The surface that this binder covered on its target, a DUF192 domain-containing protein from Hyphomicrobiales, consisted of an exposed strand edge, a neighbouring helix and several loops. All structures and binding outcomes here were computed, and none was measured.

Target sequence: MAVFLLIAINTGFAQTSAMRLPVDPDPLVVLTSAGEVAFNIEIADEPAERQRGLMFRQSMPVDRGMLFIFPAESRQGFWMQNTPLALDLLFVSADGEVRAIAAGTPFSTASISPNVESQFVLELLAGTAQKMGIEVGDRLRHPRIEAAGAQ

Starting binder, 80 residues: MFLYSWDKEHEEANYLLEKALAKFEIYRKQGGPSKSAIKEIKRLFEEALEAYEKAGDPEHYLRIKEHVEWALIYLEELNQ

Here is the predicted structure of the unmutated complex.
């Protein structure tokens, strides 16, 4: 028992490495006024996952995002500690509506906490929202968001 | 990355942390904070942590504490 634990600790792999989550089999779709935009997402729905997020991630495909899922709708605070990627942060209501879009500056420790309530936050590479025409009021479609909206 | 949620129990703690982070960000960008500035920032972070401890949710408190400790080590390295 103790020997196996010591071996795992001694490998030291995750001290400053990026977290990798499975790419969800269902794309997340944003319903914009100009049409649908799809992203492949990693889902952070556990406390440690939400805390780690995209920290230390050096690159990400342009059509990749991370969906943060919270147990209840609330005003959420985010930051960019240890985060080299520049990001767009989309704050999304329990029923899937984008309520705020904020910029994440690499390595900033300033709080990003728009005055809206959200149950989801979608992180995309910076500039993606503008490029794809994603705006406040647009709706997200994904099974995990639809499940939250059901109750 | 997620930092905190605004609820009634954590409102004061979040405010104190936000204040500490704002001061920390200023000195992080400027570099070379004085020993008195470091001491002030440490005090602000300690006040925030005490408020989180009182607010409950021990796992969240420990995660915030981890981030605060990183920030304090960073400040000491800048000044040394």
């Amino acid at each position: 028992m103790a020997v196996f634990l010591l071996i795992a600790i001694n490998t030291g792999f995750a001290q400053t490495s990026a977290m990798r989550l499975p790419v969800d089999p269902d794309p997340l779709v944003v319903l914009t006024s100009a049409g649908e935009v799809a992203f492949n997402i990693e889902i952070a729905d556990e406390p440690a996952e939400r805390q780690r997020g995209l920290m230390f991630r050096q690159s990400m495909p342009v059509d990749r995002g991370m969906l943060f899922i919270f147990p209840a709708e609330s005003r959420q605070g985010f930051w960019m500690q240890n985060t080299p990627l520049a990001l767009d942060l989309l704050f999304v209501s329990a029923d899937g509506e984008v309520r705020a879009i904020a910029a994440g500056t690499p390595f900033s420790t300033a709080s990003i906490s728009p005055n809206v309530e959200s149950q989801f936050v979608l992180e995309l590479l910076a500039g993606t929202a503008q490029k794809m025409g994603i705006e406040v009021g647009d709706r997200l479609r994904h099974p995990r968001i639809e499940a939250a909206g059901a109750q | 990355m997620f930092l905190y949620s605004w609820d009634k129990e954590h409102e004061e703690a979040n405010y104190l942390l936000e204040k500490a982070l704002a001061k920390f960000e200023i000195y992080r960008k400027q570099g070379g904070p004085s020993k008195s500035a470091i001491k002030e920032i440490k005090r602000l972070f300690e006040e925030a942590l005490e408020a989180y401890e009182k607010a409950g949710d021990p796992e969240h408190y420990l995660r915030i504490k981890e981030h605060v400790e990183w920030a304090l080590i960073y400040l000491e390295e800048l000044n040394q």

The binder's first strand paired with the target's strand at G77 and W79. Its first helix met the target loop from S108 to S111, and its third helix lay across target Q51, W79 and Q81. Each round began from the best design so far, the incumbent.

## Round 1: H67N

H67N, in the binder's third helix, ranked worse and was dropped. Histidine had hydrogen-bonded to target Q51 and Q81 and rested against W79. With asparagine, the binder could not be placed reliably, perhaps because the shorter side chain lacked the reach.

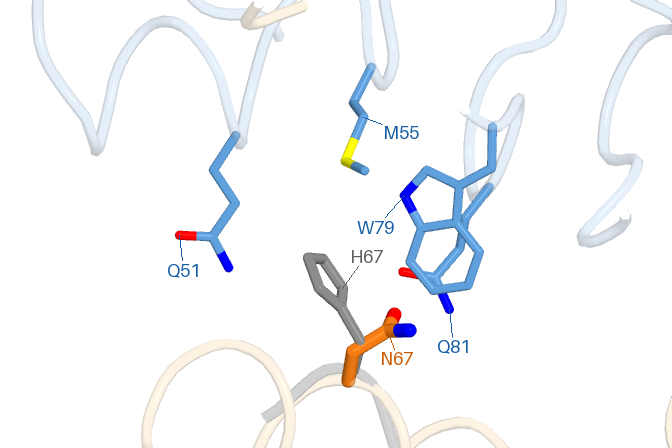
H67N, laid onto the earlier pose, with the old side chain gray, the new one orange and target Q51, M55, W79 and Q81 blue. Throughout, dashed lines are the polar contacts of just the one model drawn; only those that persist from model to model count as bonds in the text.

## Round 2: F24L

With F24L, in the first helix, computed binding went up sharply, giving a new incumbent. Both side chains touched target T109, but binder L21 and E25 now gained backbone hydrogen bonds to that threonine. The smaller leucine probably let the helix settle against the loop.

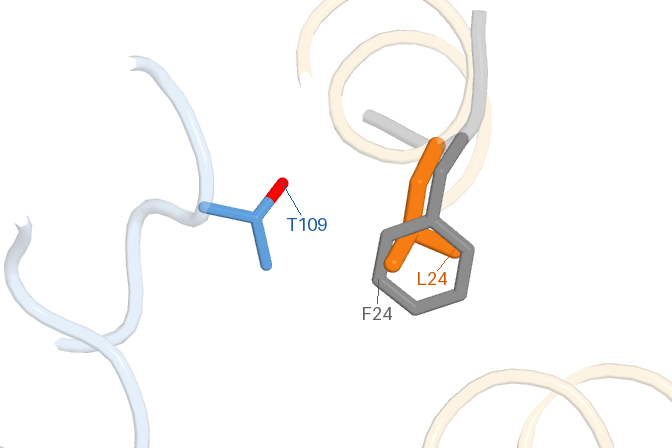
F24L beside target T109.

## Round 3: E25D

Next door, E25D ranked better and was kept. Aspartate gave up one hydrogen bond to target T109 but retained those involving backbone, along with the bond to S108. Being shorter and less flexible, it may have held the loop at less cost in freedom.

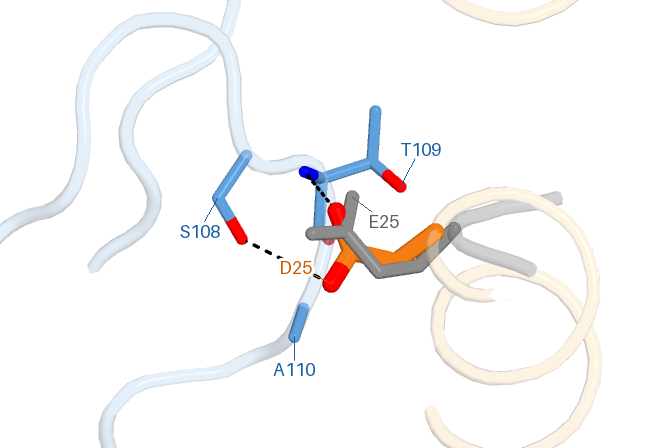
E25D with target S108, T109 and A110.

## Round 4: F2V

On the binder's strand, F2V was predicted to destabilize the complex greatly and was discarded. Valine kept the backbone bond to target R50 and still touched F70 and F78, even adding F68. A small branched group presumably could not replace a broad ring among those aromatics.

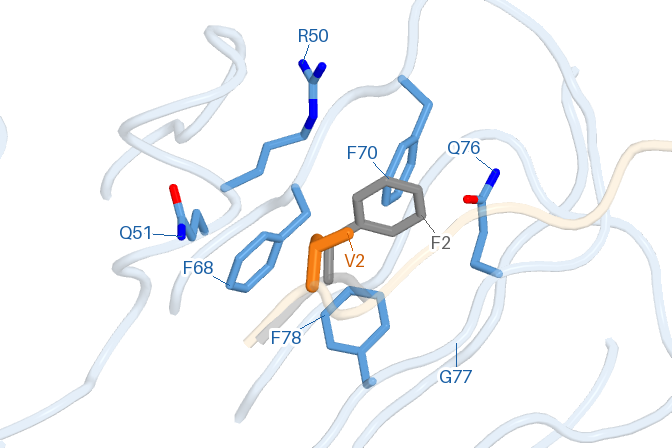
F2V among target R50, F68, F70 and F78.

## Round 5: F2D

F2D, at the same position, ranked far worse. Phenylalanine had nestled against target R50, F70 and F78, whereas aspartate left the binding geometry uncertain. Burying a charge beside those rings was probably costly, even with an arginine nearby.

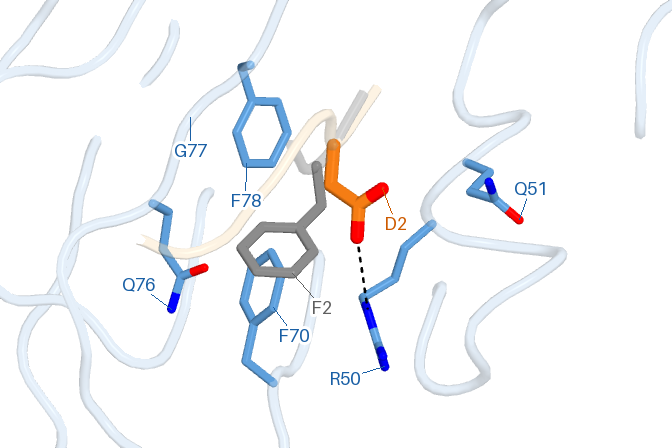
F2D near target R50, F70 and F78.

## Round 6: L24Q

Back on the first helix, L24Q made binding much less likely, by the model. Leucine had rested against target T109, which glutamine only grazed. A polar amide seemed a poor partner for the threonine's methyl group, and leucine stayed.

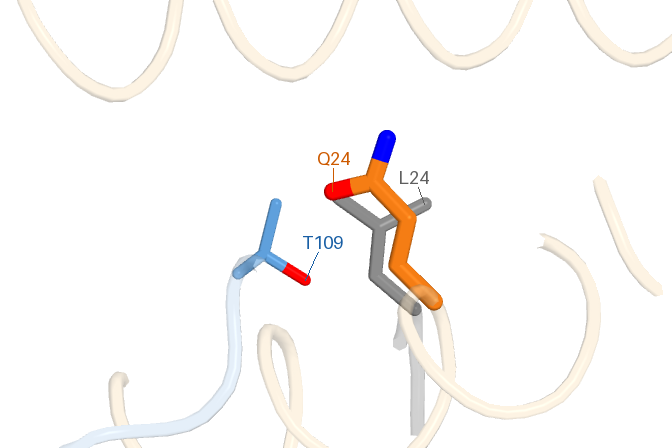
L24Q facing target T109.

## Round 7: D25H

Computed binding fell steeply with D25H. Histidine still touched target A110 but lost the aspartate's hydrogen bonds to S108 and T109. New bonds from binder E18 and R28 apparently could not compensate, and aspartate remained.

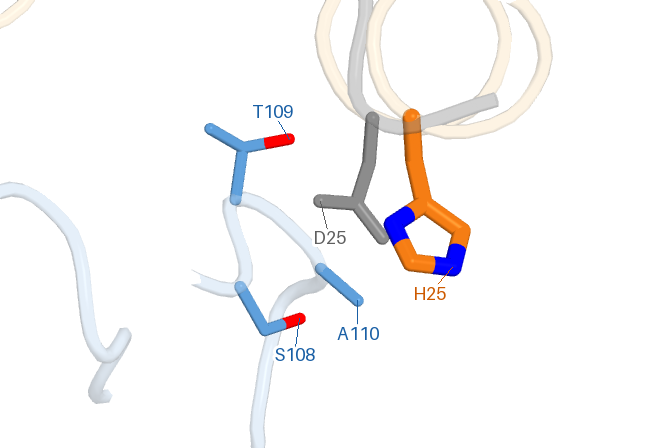
D25H against target S108, T109 and A110.

## Round 8: S5D

S5D, at the end of the binder's strand, was expected to hurt badly. Serine had hydrogen-bonded to target Q76; with aspartate, no dependable arrangement emerged. The added charge may have been responsible, though the contacts could not settle that.

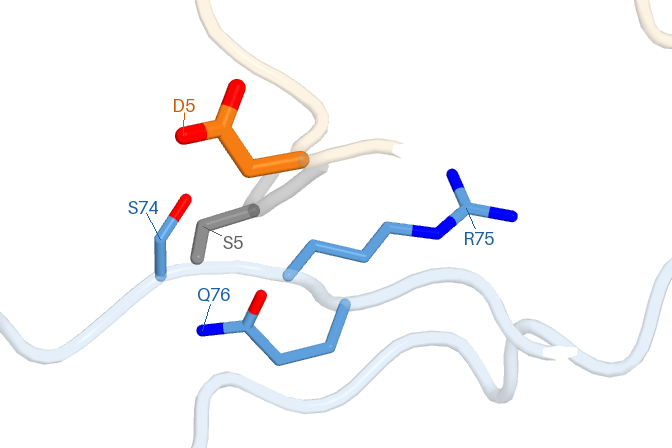
S5D beside target S74, R75 and Q76.

## Round 9: W6Q, D25S and W70G

Together, W6Q, D25S and W70G ranked far worse. Binder W6, just past the strand, had lain against target R75, D25 had bonded to target S108, and W70, in the third helix, had touched target F56 and N82. The variant could not be positioned with confidence, and no single edit could be blamed.

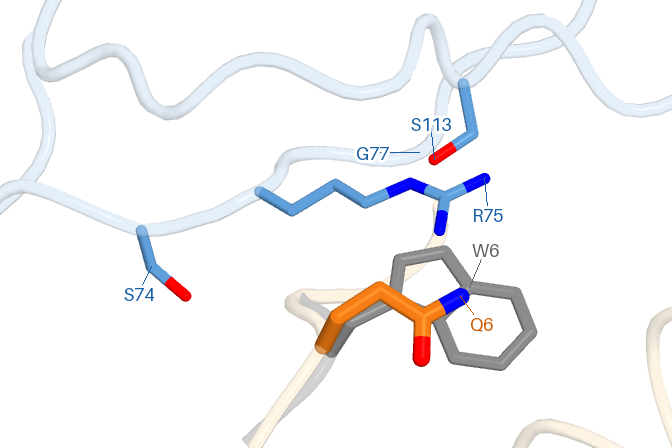
W6Q with target S74, R75, G77 and S113.

## Round 10: H67M

H67M left computed binding about level, so the incumbent stood. By now the histidine leaned on target Q51 and W79 without its original hydrogen bonds, and methionine did likewise. Considered alongside asparagine, this suggested that reach mattered more here than polarity.

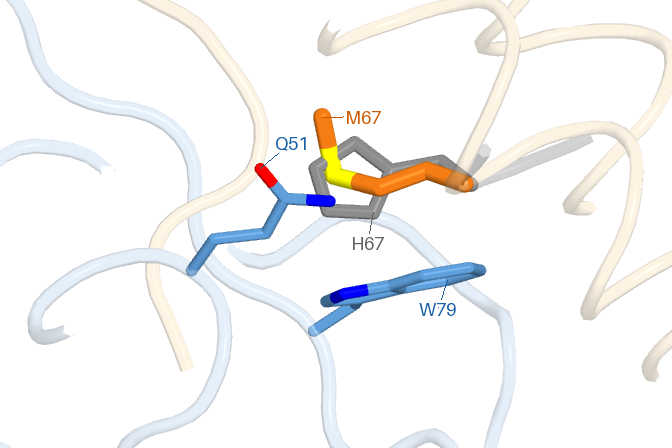
H67M beside target Q51 and W79.

## Round 11: F2W, S5Y and R63M

The combination of F2W, S5Y and R63M ranked about the same and was not adopted. Tryptophan kept phenylalanine's contacts and added a hydrogen bond to target Q76, while tyrosine lost serine's bond to it. In the third helix, methionine exchanged a backbone bond to target Q51 for close packing. Gains and losses may have cancelled.

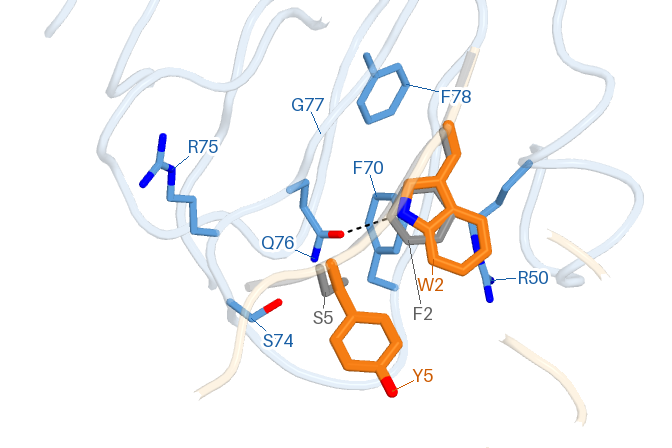
F2W and S5Y near target R50, F70, Q76 and F78.

## Round 12: F2L

F2L sent computed binding far down. Leucine touched target R50, F70 and F78 just as phenylalanine had, although binder R28 lost contact with target F107 and S108. The local contacts did not explain the drop; possibly this pocket needed a flat aromatic face.

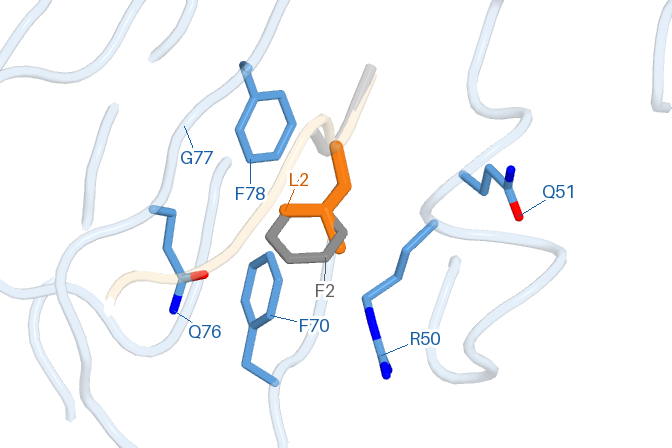
F2L among target R50, F70 and F78.

## Round 13: R63F, E66V and H67Q

R63F, E66V and H67Q, all in the third helix, were predicted to stabilize the complex and were carried forward. Phenylalanine added packing against target P47 and Q51, and valine replaced glutamate's hydrogen bond to Q51 with nonpolar contact. Glutamine bonded to Q51 while still touching target W79. The trio plausibly enclosed Q51 more snugly, but no edit was tested alone.

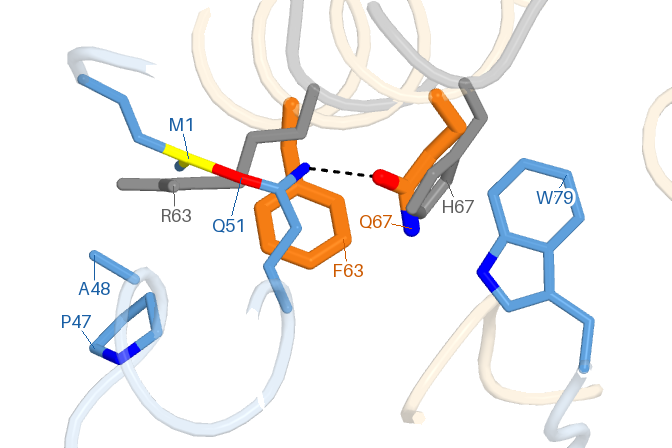
R63F and H67Q with target P47, A48, Q51 and W79.

## Round 14: E77R

Near the end of that helix, E77R made little difference to the ranking and was not kept. Glutamate had no consistent partner, and arginine only brushed target N82. The position was probably too peripheral for a charge reversal to matter.

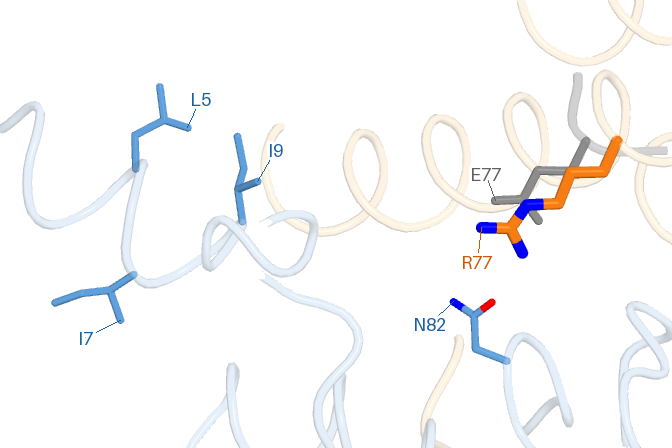
E77R near target L5, I7, I9 and N82.

## Round 15: Y74T

A turn earlier, Y74T left predicted binding essentially unchanged, so tyrosine stayed. Its ring had lain against target Q81 and T109, whereas threonine hydrogen-bonded to Q81. That bond, with small adjustments elsewhere, may have offset the lost bulk.

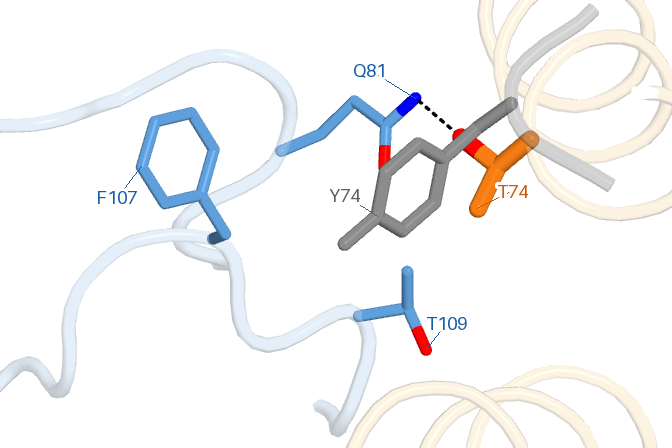
Y74T with target Q81, F107 and T109.

## Round 16: Y4L

Y4L, in the binder's strand, ranked far below the incumbent. Leucine preserved the backbone pairing with target G77 but lacked the hydroxyl to bond to S111, and binder W6 lost its hold on target S113. Tyrosine appeared to tie the strand to that loop.

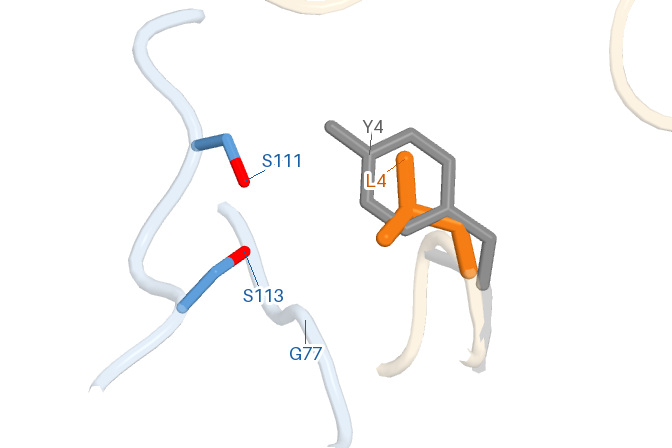
Y4L beside target G77, S111 and S113.

## What the predictions favor

The best design came from round 13. It carried F24L, E25D, R63F, E66V and H67Q, ranked far better than the start, and had a confidently predicted interface.

Final binder: MFLYSWDKEHEEANYLLEKALAKLDIYRKQGGPSKSAIKEIKRLFEEALEAYEKAGDPEHYLFIKVQVEWALIYLEELNQ

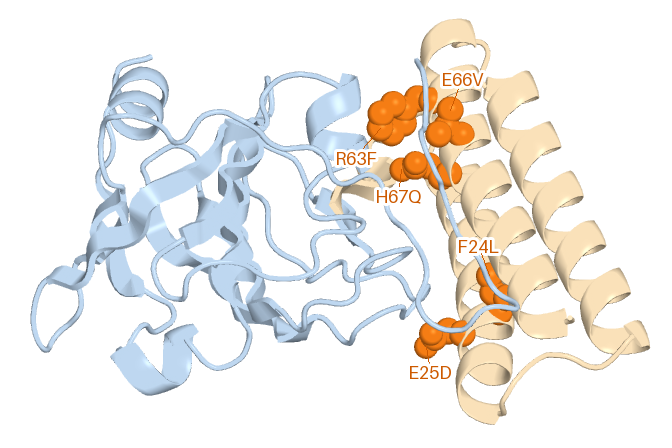
The final complex, with the target pale blue, the binder pale orange and side chains that differ from the start as orange spheres.

The predictions favored a binder strand paired with target G77 and W79, carrying an aromatic ring at position 2 and tyrosine at 4. Against target S108 and T109, they preferred a compact hydrophobic leucine at binder position 24 and a short, hydrogen-bonding aspartate at 25. Around target Q51, they favored nonpolar residues at 63 and 66 with glutamine at 67, as a set. Binder positions 74 and 77 each tolerated the edit tried.

The choices to avoid, by the model, were aliphatic or acidic residues at binder position 2, leucine at 4, aspartate at 5, glutamine at 24, histidine at 25, asparagine at 67, and the joint replacement of W6, D25 and W70.